Editing a minibinder against a Thermococcus HEPN domain-containing protein

The target was a HEPN domain-containing protein from Thermococcus.

Target sequence: MEVAKYSLWDMLDSLKGAEDRNDPSSGYLYHLALSRALEVYSKFLGVEIPPASKVCHLFGDKGFRKAYMFGEFPDREFVGLFLNALERSKAENLERVITHIFKRMGGFNINGWRLRTKALDSL

Starting binder sequence: SKRESARFFYFLLKKDYGEDVAEKVLASEGVAPAEYTEDITIDAAIRFMEKHGVDESYFVNNN

Structure prediction before any mutation:
Amino acid sequence: MEVAKYSLWDMLDSLKGAEDRNDPSSGYLYHLALSRALEVYSKFLGVEIPPASKVCHLFGDKGFRKAYMFGEFPDREFVGLFLNALERSKAENLERVITHIFKRMGGFNINGWRLRTKALDSL
Amino acid sequence: SKRESARFFYFLLKKDYGEDVAEKVLASEGVAPAEYTEDITIDAAIRFMEKHGVDESYFVNNN
């Protein structure tokens, strides 16, 4: 759980840097991170991960969702944030998605984490 | 995954113990600063973690 939150935090941080540099990979990083966020949050909620090819329809179309036998995603605010992030590929929109799921998942503060080990004593 | 855990380990290593200690950890795995790439440093971090039995239980949150 917490390693997955760090991974998302790190991807968002990397994306912000790539956007600032106008790196051609920023769009690729954006969609990788958005996809990972959906996966992590779906697993946390204990629901089936919406397939990428159908996620817009499964989230946005009640008729399609019923026909596809897919349950309603149990967080409507996330659905709205996710669909906006799909439509507008800006780091701020991904950040809204990640901030939302972190809040729902018990929070994440990068500065509150520490490494506790004696393995370094011999160095 | 091992790589995700090692990325977090290396991040925390630098943050909590400083660049000098992180450099010593990588040197103990045969990696010098002139060789640093993400893949090389994370592979060395994995080796260090495996040798010393460092896993995710060593990542602590004081919230």

All structures and binding outcomes here were computed, and none was measured.

Round 1 tried Asp16→Leu + Asn62→Glu on the starting binder. Asp16, in the first helix, lay against the target's Arg114 and hydrogen-bonded to its Leu115 backbone, while Asn62, in the tail, made a backbone hydrogen bond with its Gly112. The pair was predicted to strongly disfavor binding, and no reliable pose emerged. Leucine cannot make aspartate's side-chain hydrogen bond, though either edit could have been responsible.

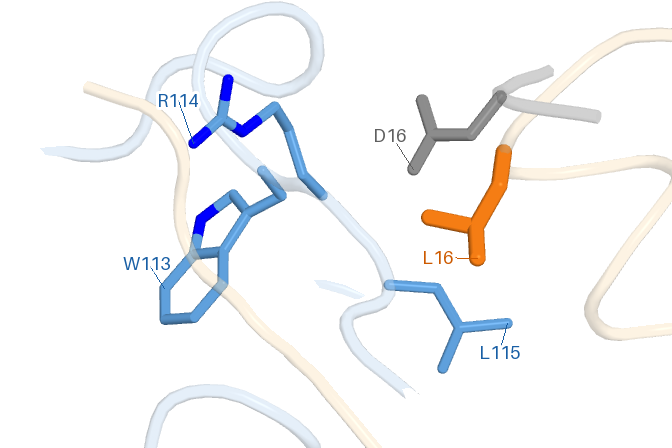
Asp16→Leu overlaid on the earlier pose near target Trp113, Arg114 and Leu115, with the old side chain gray, the new one orange and target residues blue. Each close-up shows one of several predicted models, with close polar atoms joined by dashes; the text counts only contacts that most of the models share.

Round 2 tried Glu4→Trp + Phe8→Leu in the first helix. Glu4 had a hydrogen bond to the target's Ser7 and a salt bridge to its Arg36, and Phe8 sat against its Val3, Tyr6 and Trp113. The variant was predicted to bind far worse than the running best. Its placement was uncertain, perhaps because it gave up both a charge pair and an aromatic ring.

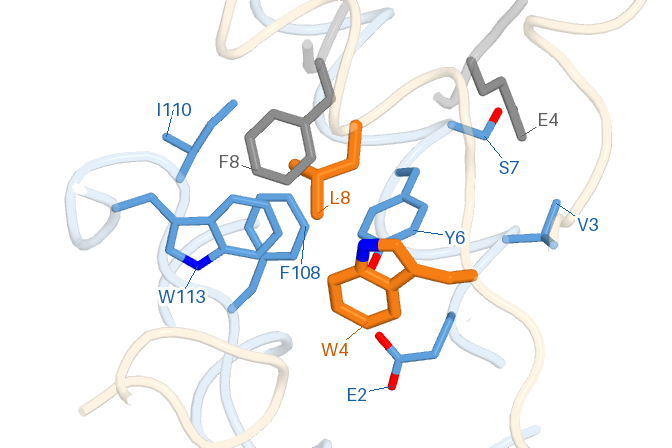
Glu4→Trp + Phe8→Leu near target Val3, Tyr6, Ser7 and Trp113.

Round 3 tried Leu12→Tyr + Glu56→Tyr. Leu12, midway along the first helix, touched the target's Trp113, Arg114 and Leu115, and the loop residue Glu56 touched its Val3. The model expected binding to fall sharply and could not settle on a complex. Tyrosine may have been too bulky against the target strand, but the edits were not separated.

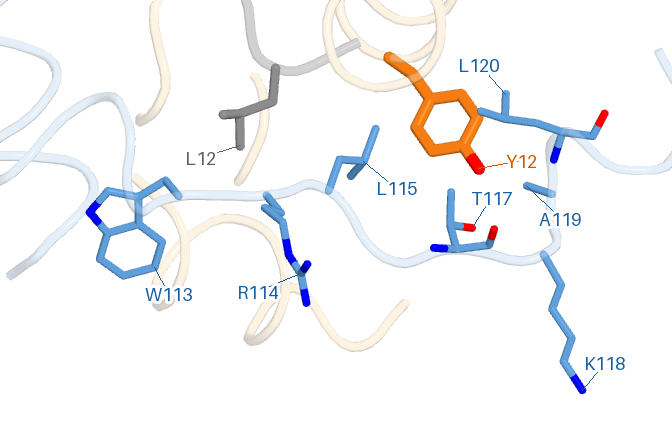
Leu12→Tyr overlaid on the earlier pose near target Trp113, Arg114 and Leu115.

Round 4 tried Tyr58→Glu, just before the binder's strand. Tyr58 made a backbone hydrogen bond with the target's Arg116 and leaned on Arg116 and Thr117. The prediction was a large loss in affinity. With no dependable pose, the cause was unclear, especially as an acid beside an arginine looked chemically reasonable.

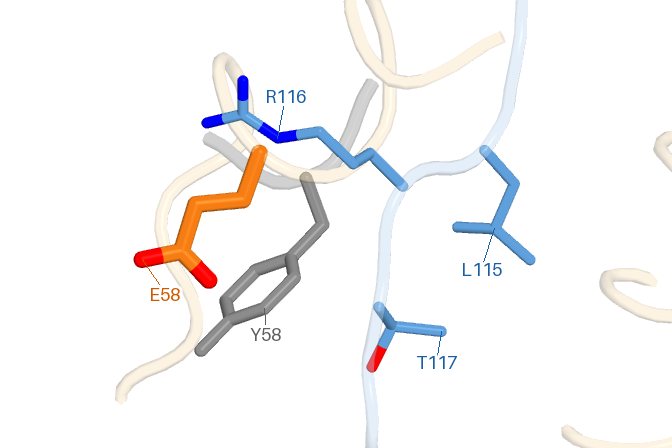
Tyr58→Glu overlaid on the earlier pose near target Arg116 and Thr117.

Round 5 tried Leu13→Gln, at a first-helix position touching the target's Leu115 and Leu120. The edit was computed to weigh heavily against binding and left the pose unresolved. A polar amide was probably a poor partner for two leucines.

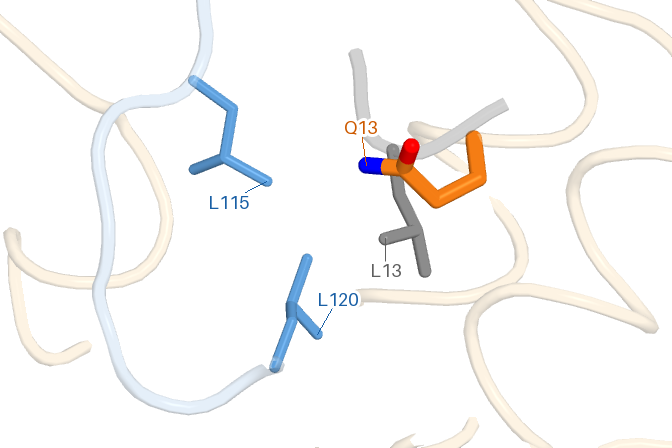
Leu13→Gln overlaid on the earlier pose near target Leu115 and Leu120.

Round 6 tried Leu12→Lys + Val54→Phe. Leu12 rested on the target's Trp113 to Leu115, while Val54, in a loop, only grazed its Thr117 and Ala119. The variant was modelled as a much worse binder than the running best, with no trustworthy placement. Lysine, like tyrosine, may have fitted poorly in a snug, largely nonpolar spot, though Phe54 could also have contributed.

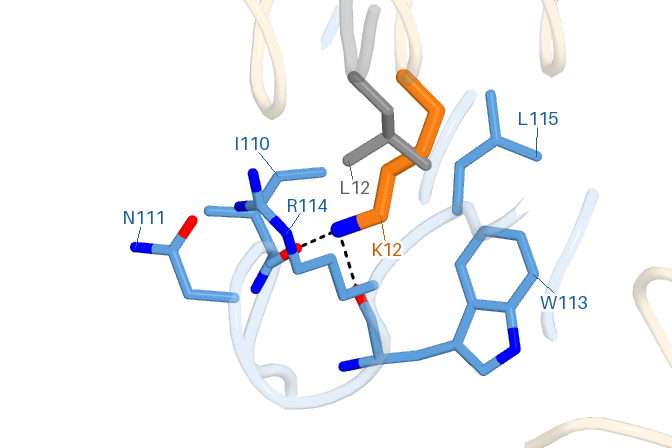
Leu12→Lys near target Trp113, Arg114 and Leu115.

Round 7 tried Phe9→Leu in the first helix, where the ring touched the target's Leu115. The model expected binding to drop steeply. Leu9 still reached Leu115, and the binder's Ser57 gained a backbone hydrogen bond to the target's Arg116, so the contacts did not explain the result. The larger ring may have filled the space better.

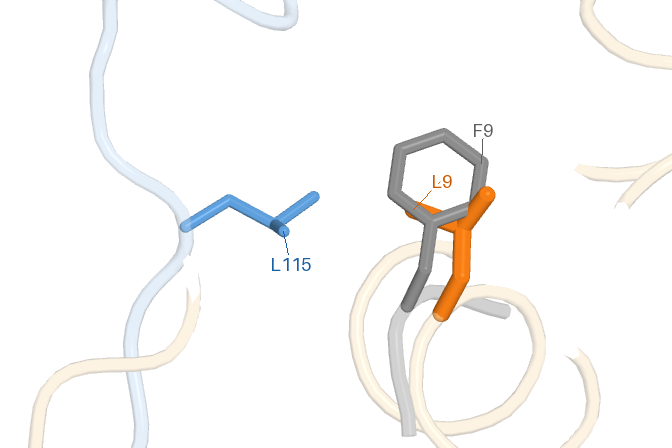
Phe9→Leu beside target Leu115.

Round 8 tried Asn62→Val alone, at the tail residue whose backbone bonded to the target's Gly112. The prediction was a gain in affinity, and the variant became the running best. Val62 kept that bond and added packing against the target's Gly112 and Arg114. Valine favors extended backbones, so it may also have steadied the end of the strand pairing.

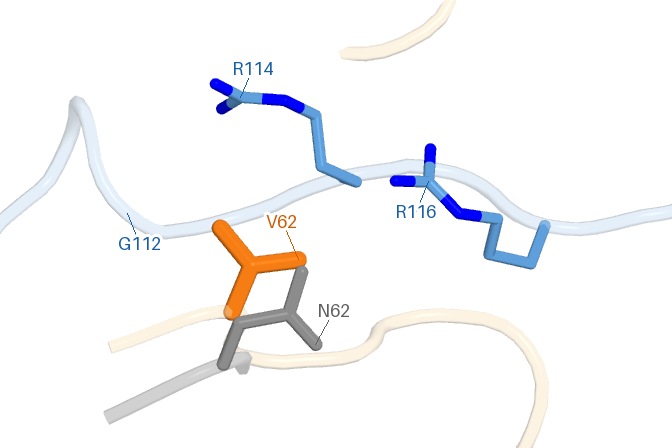
Asn62→Val near target Gly112, Arg114 and Arg116.

Round 9 tried Phe11→Tyr + Asp16→Thr on the Val62 design. Phe11, in the first helix, nestled against the target's Tyr6, Trp9 and Ile110, and Asp16 met its Arg114 and Leu115 backbone. The edits were predicted to strongly disfavor binding, and the pose was unreliable. A hydroxyl in a nonpolar patch and the loss of the aspartate were both plausible causes.

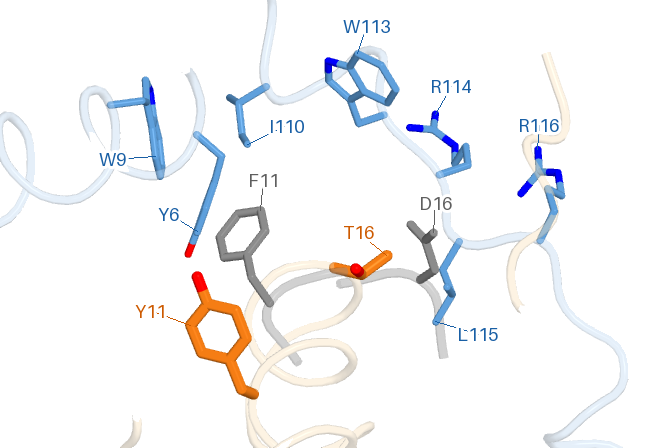
Phe11→Tyr + Asp16→Thr overlaid on the earlier pose near target Tyr6, Trp9, Ile110 and Arg114.

Round 10 tried Ser5→Thr + Tyr58→Asp. Ser5, in the first helix, only brushed the target's Val3, and Tyr58 lay along its Arg116 and Thr117. The variant was predicted to be a better binder than the running best, and both edits were carried forward. Thr5 remained marginal. Asp58 kept the backbone bond and the Thr117 contact but lost the packing against Arg116, and the binder's Phe59 lost touch with the target's Val3. These contacts did not explain the gain, and neither edit could be credited alone.

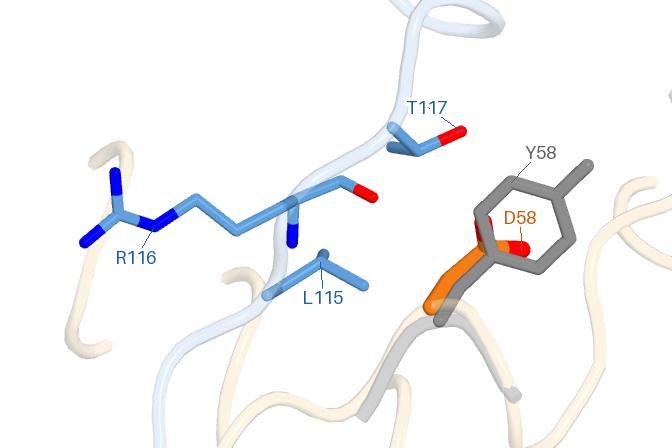
Tyr58→Asp near target Leu115, Arg116 and Thr117.

Round 11 tried Glu4→Arg + Tyr17→Asp on that design. Glu4 engaged the target's Ser7 and Arg36, while Tyr17, late in the first helix, hydrogen-bonded to its Leu115 backbone and touched Leu115 and Leu120. The model expected binding to fall a long way. Arg4 put a positive charge near Arg36, and Asp17 kept only the Leu120 contact. Repulsion and the lost bonds probably both mattered.

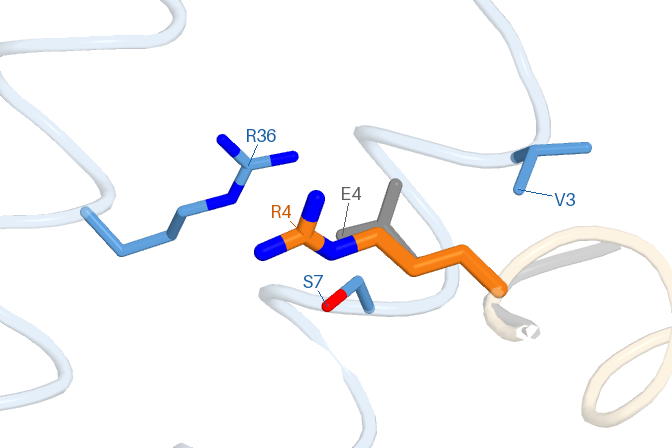
Glu4→Arg near target Val3, Ser7 and Arg36.

Round 12 tried Asp58→Phe, where the aspartate bonded to the target's Arg116 through the backbone and touched its Thr117. The computed result was a large loss in affinity. Phe58 kept both contacts and restored packing against Arg116, so the contacts offered no explanation. With tyrosine and aspartate workable but phenylalanine and glutamate not, neither charge nor ring size alone accounted for this position.

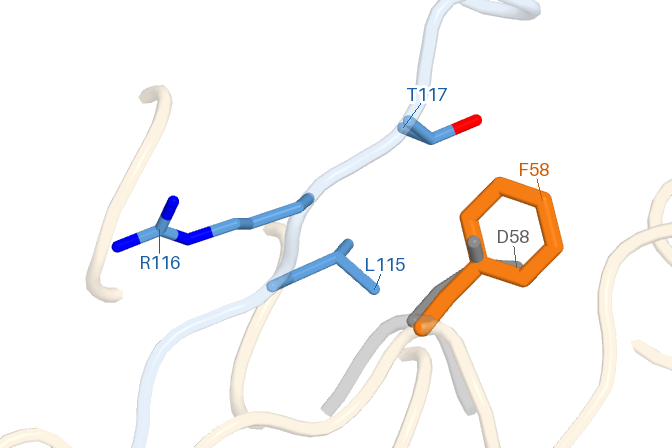
Asp58→Phe near target Leu115, Arg116 and Thr117.

Round 13 tried Lys15→His + Glu56→Met. Lys15, in the first helix, hydrogen-bonded to the target's Trp113 backbone despite the like charge of Arg114 nearby, and Glu56 touched the target's Val3. The pair was predicted to work strongly against binding, and the model could not place the binder with certainty. Histidine may have lacked lysine's reach, although losing Glu56 could also have mattered.

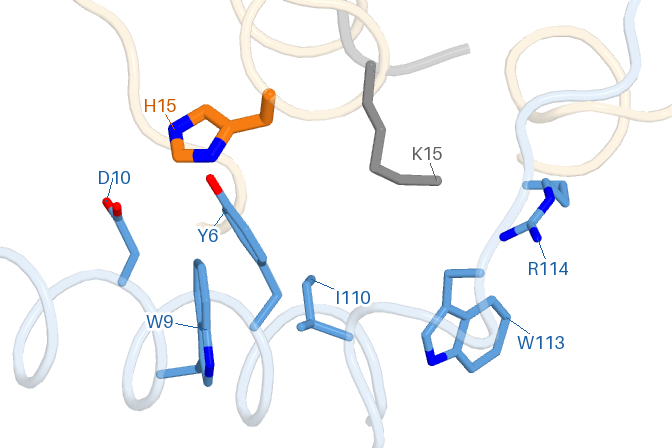
Lys15→His overlaid on the earlier pose near target Trp113 and Arg114.

Round 14 tried Phe8→Glu, replacing the ring that lay against the target's Val3, Tyr6 and Trp113. The variant was computed to be a far worse binder than the running best and gave no credible pose. Burying a charge among these nonpolar side chains was probably costly.

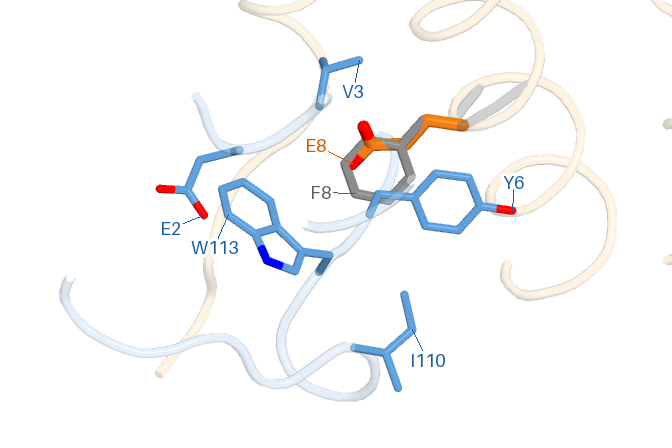
Phe8→Glu overlaid on the earlier pose near target Val3, Tyr6 and Trp113.

Round 15 tried Phe11→Val + Lys15→Arg. Phe11 covered the target's Tyr6, Trp9 and Ile110, and Lys15 bonded to its Trp113 backbone. The model expected binding to decline sharply, and the complex was poorly defined. Valine may have underfilled a patch suited to phenylalanine, or arginine may have fitted poorly beside the target's Arg114.

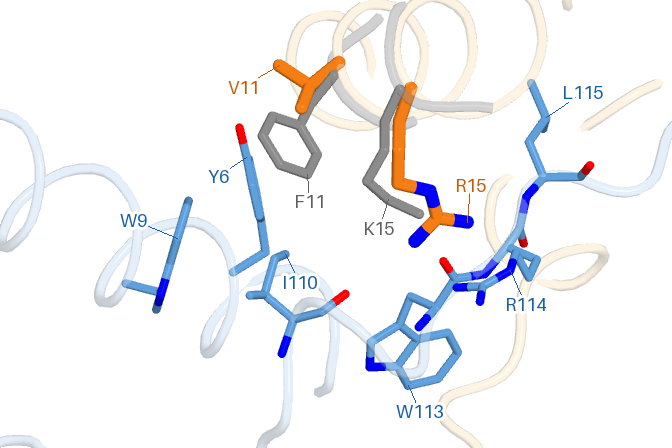
Phe11→Val + Lys15→Arg overlaid on the earlier pose near target Tyr6, Trp9, Ile110 and Trp113.

Round 16 tried Phe8→Tyr, adding a hydroxyl to the ring that met the target's Val3, Tyr6 and Trp113. The prediction was a steep loss in affinity. Tyr8 kept Val3 and Tyr6 but lost Trp113, and the binder's Phe11 lost the target's Trp9, although Asp16 gained a salt bridge to the target's Arg114. Together with the leucine and glutamate variants, this suggested a site closely fitted to a plain phenyl ring.

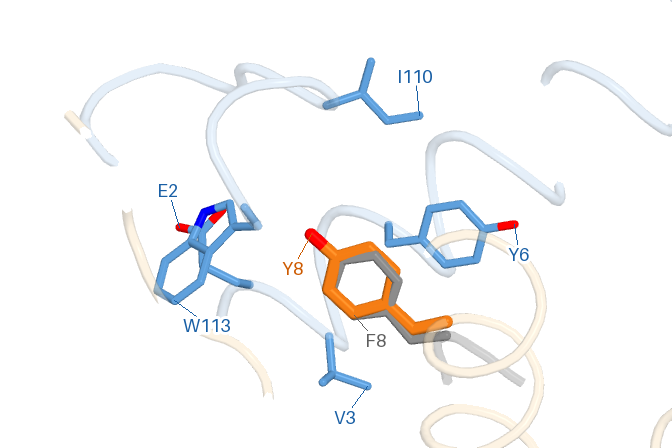
Phe8→Tyr near target Val3, Tyr6, Ile110 and Trp113.

Round 17 tried Asn61→Gly in the binder's strand, where the asparagine rested against the target's Trp113. The edit was predicted to strongly disfavor binding, with no convincing pose. Glycine removed the side chain and probably loosened the strand as well.

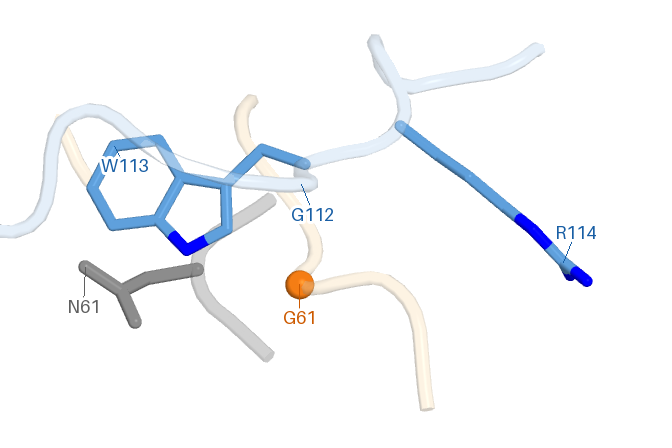
Asn61→Gly overlaid on the earlier pose near target Gly112, Trp113 and Arg114.

Round 18 tried Phe59→Trp, at a strand position touching the target's Trp113 and Leu115. The variant was predicted to bind much worse than the running best. Trp59 touched the same two residues, so the contacts left this unexplained, though the larger ring may have strained the fit.

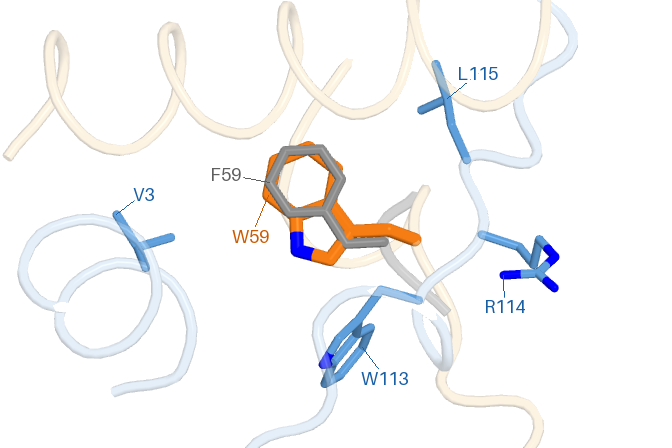
Phe59→Trp near target Val3, Trp113 and Leu115.

The best design overall came from round 10 and carried Ser5→Thr + Tyr58→Asp + Asn62→Val. It was predicted to bind far better than the starting design, with a confidently modelled interface.

Final binder sequence: SKRETARFFYFLLKKDYGEDVAEKVLASEGVAPAEYTEDITIDAAIRFMEKHGVDESDFVNVN

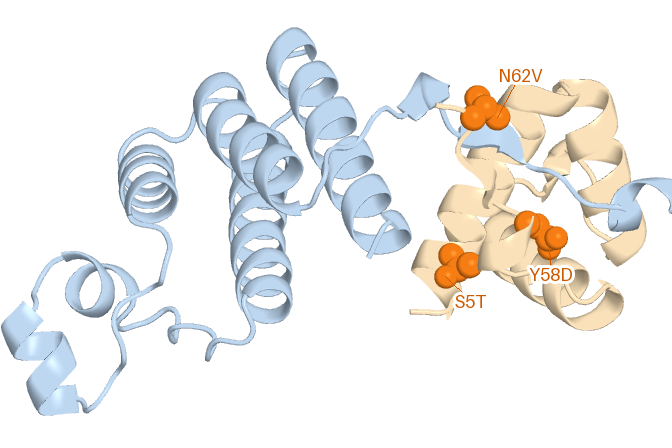
The whole final complex, with the target pale blue, the binder pale orange and side chains that differ from the start as orange spheres.

The predictions favored a binder that lays a helix and a strand along the target's Gly112 to Arg116. On the binder's helix, they favored Phe8 and Phe11 against the target's aromatic patch around Tyr6, and nonpolar Phe9, Leu12 and Leu13 around its Leu115. They also favored keeping an acid at binder position 4 for the target's Arg36, and Lys15, Asp16 and Tyr17 for hydrogen bonds to the target backbone. Positions 4, 11, 12 and 15 to 17 were changed only in paired edits, so their individual roles were less certain.

Along the binder's strand, the predictions favored backbone pairing through residues 58, 60 and 62, with phenylalanine at 59, asparagine rather than glycine at 61 and valine at 62. Aspartate at 58 was favored in company with Thr5. They argued against polar groups on the nonpolar face, resizing the phenylalanines, glutamate or phenylalanine at 58, and probably a positive charge facing the target's Arg36.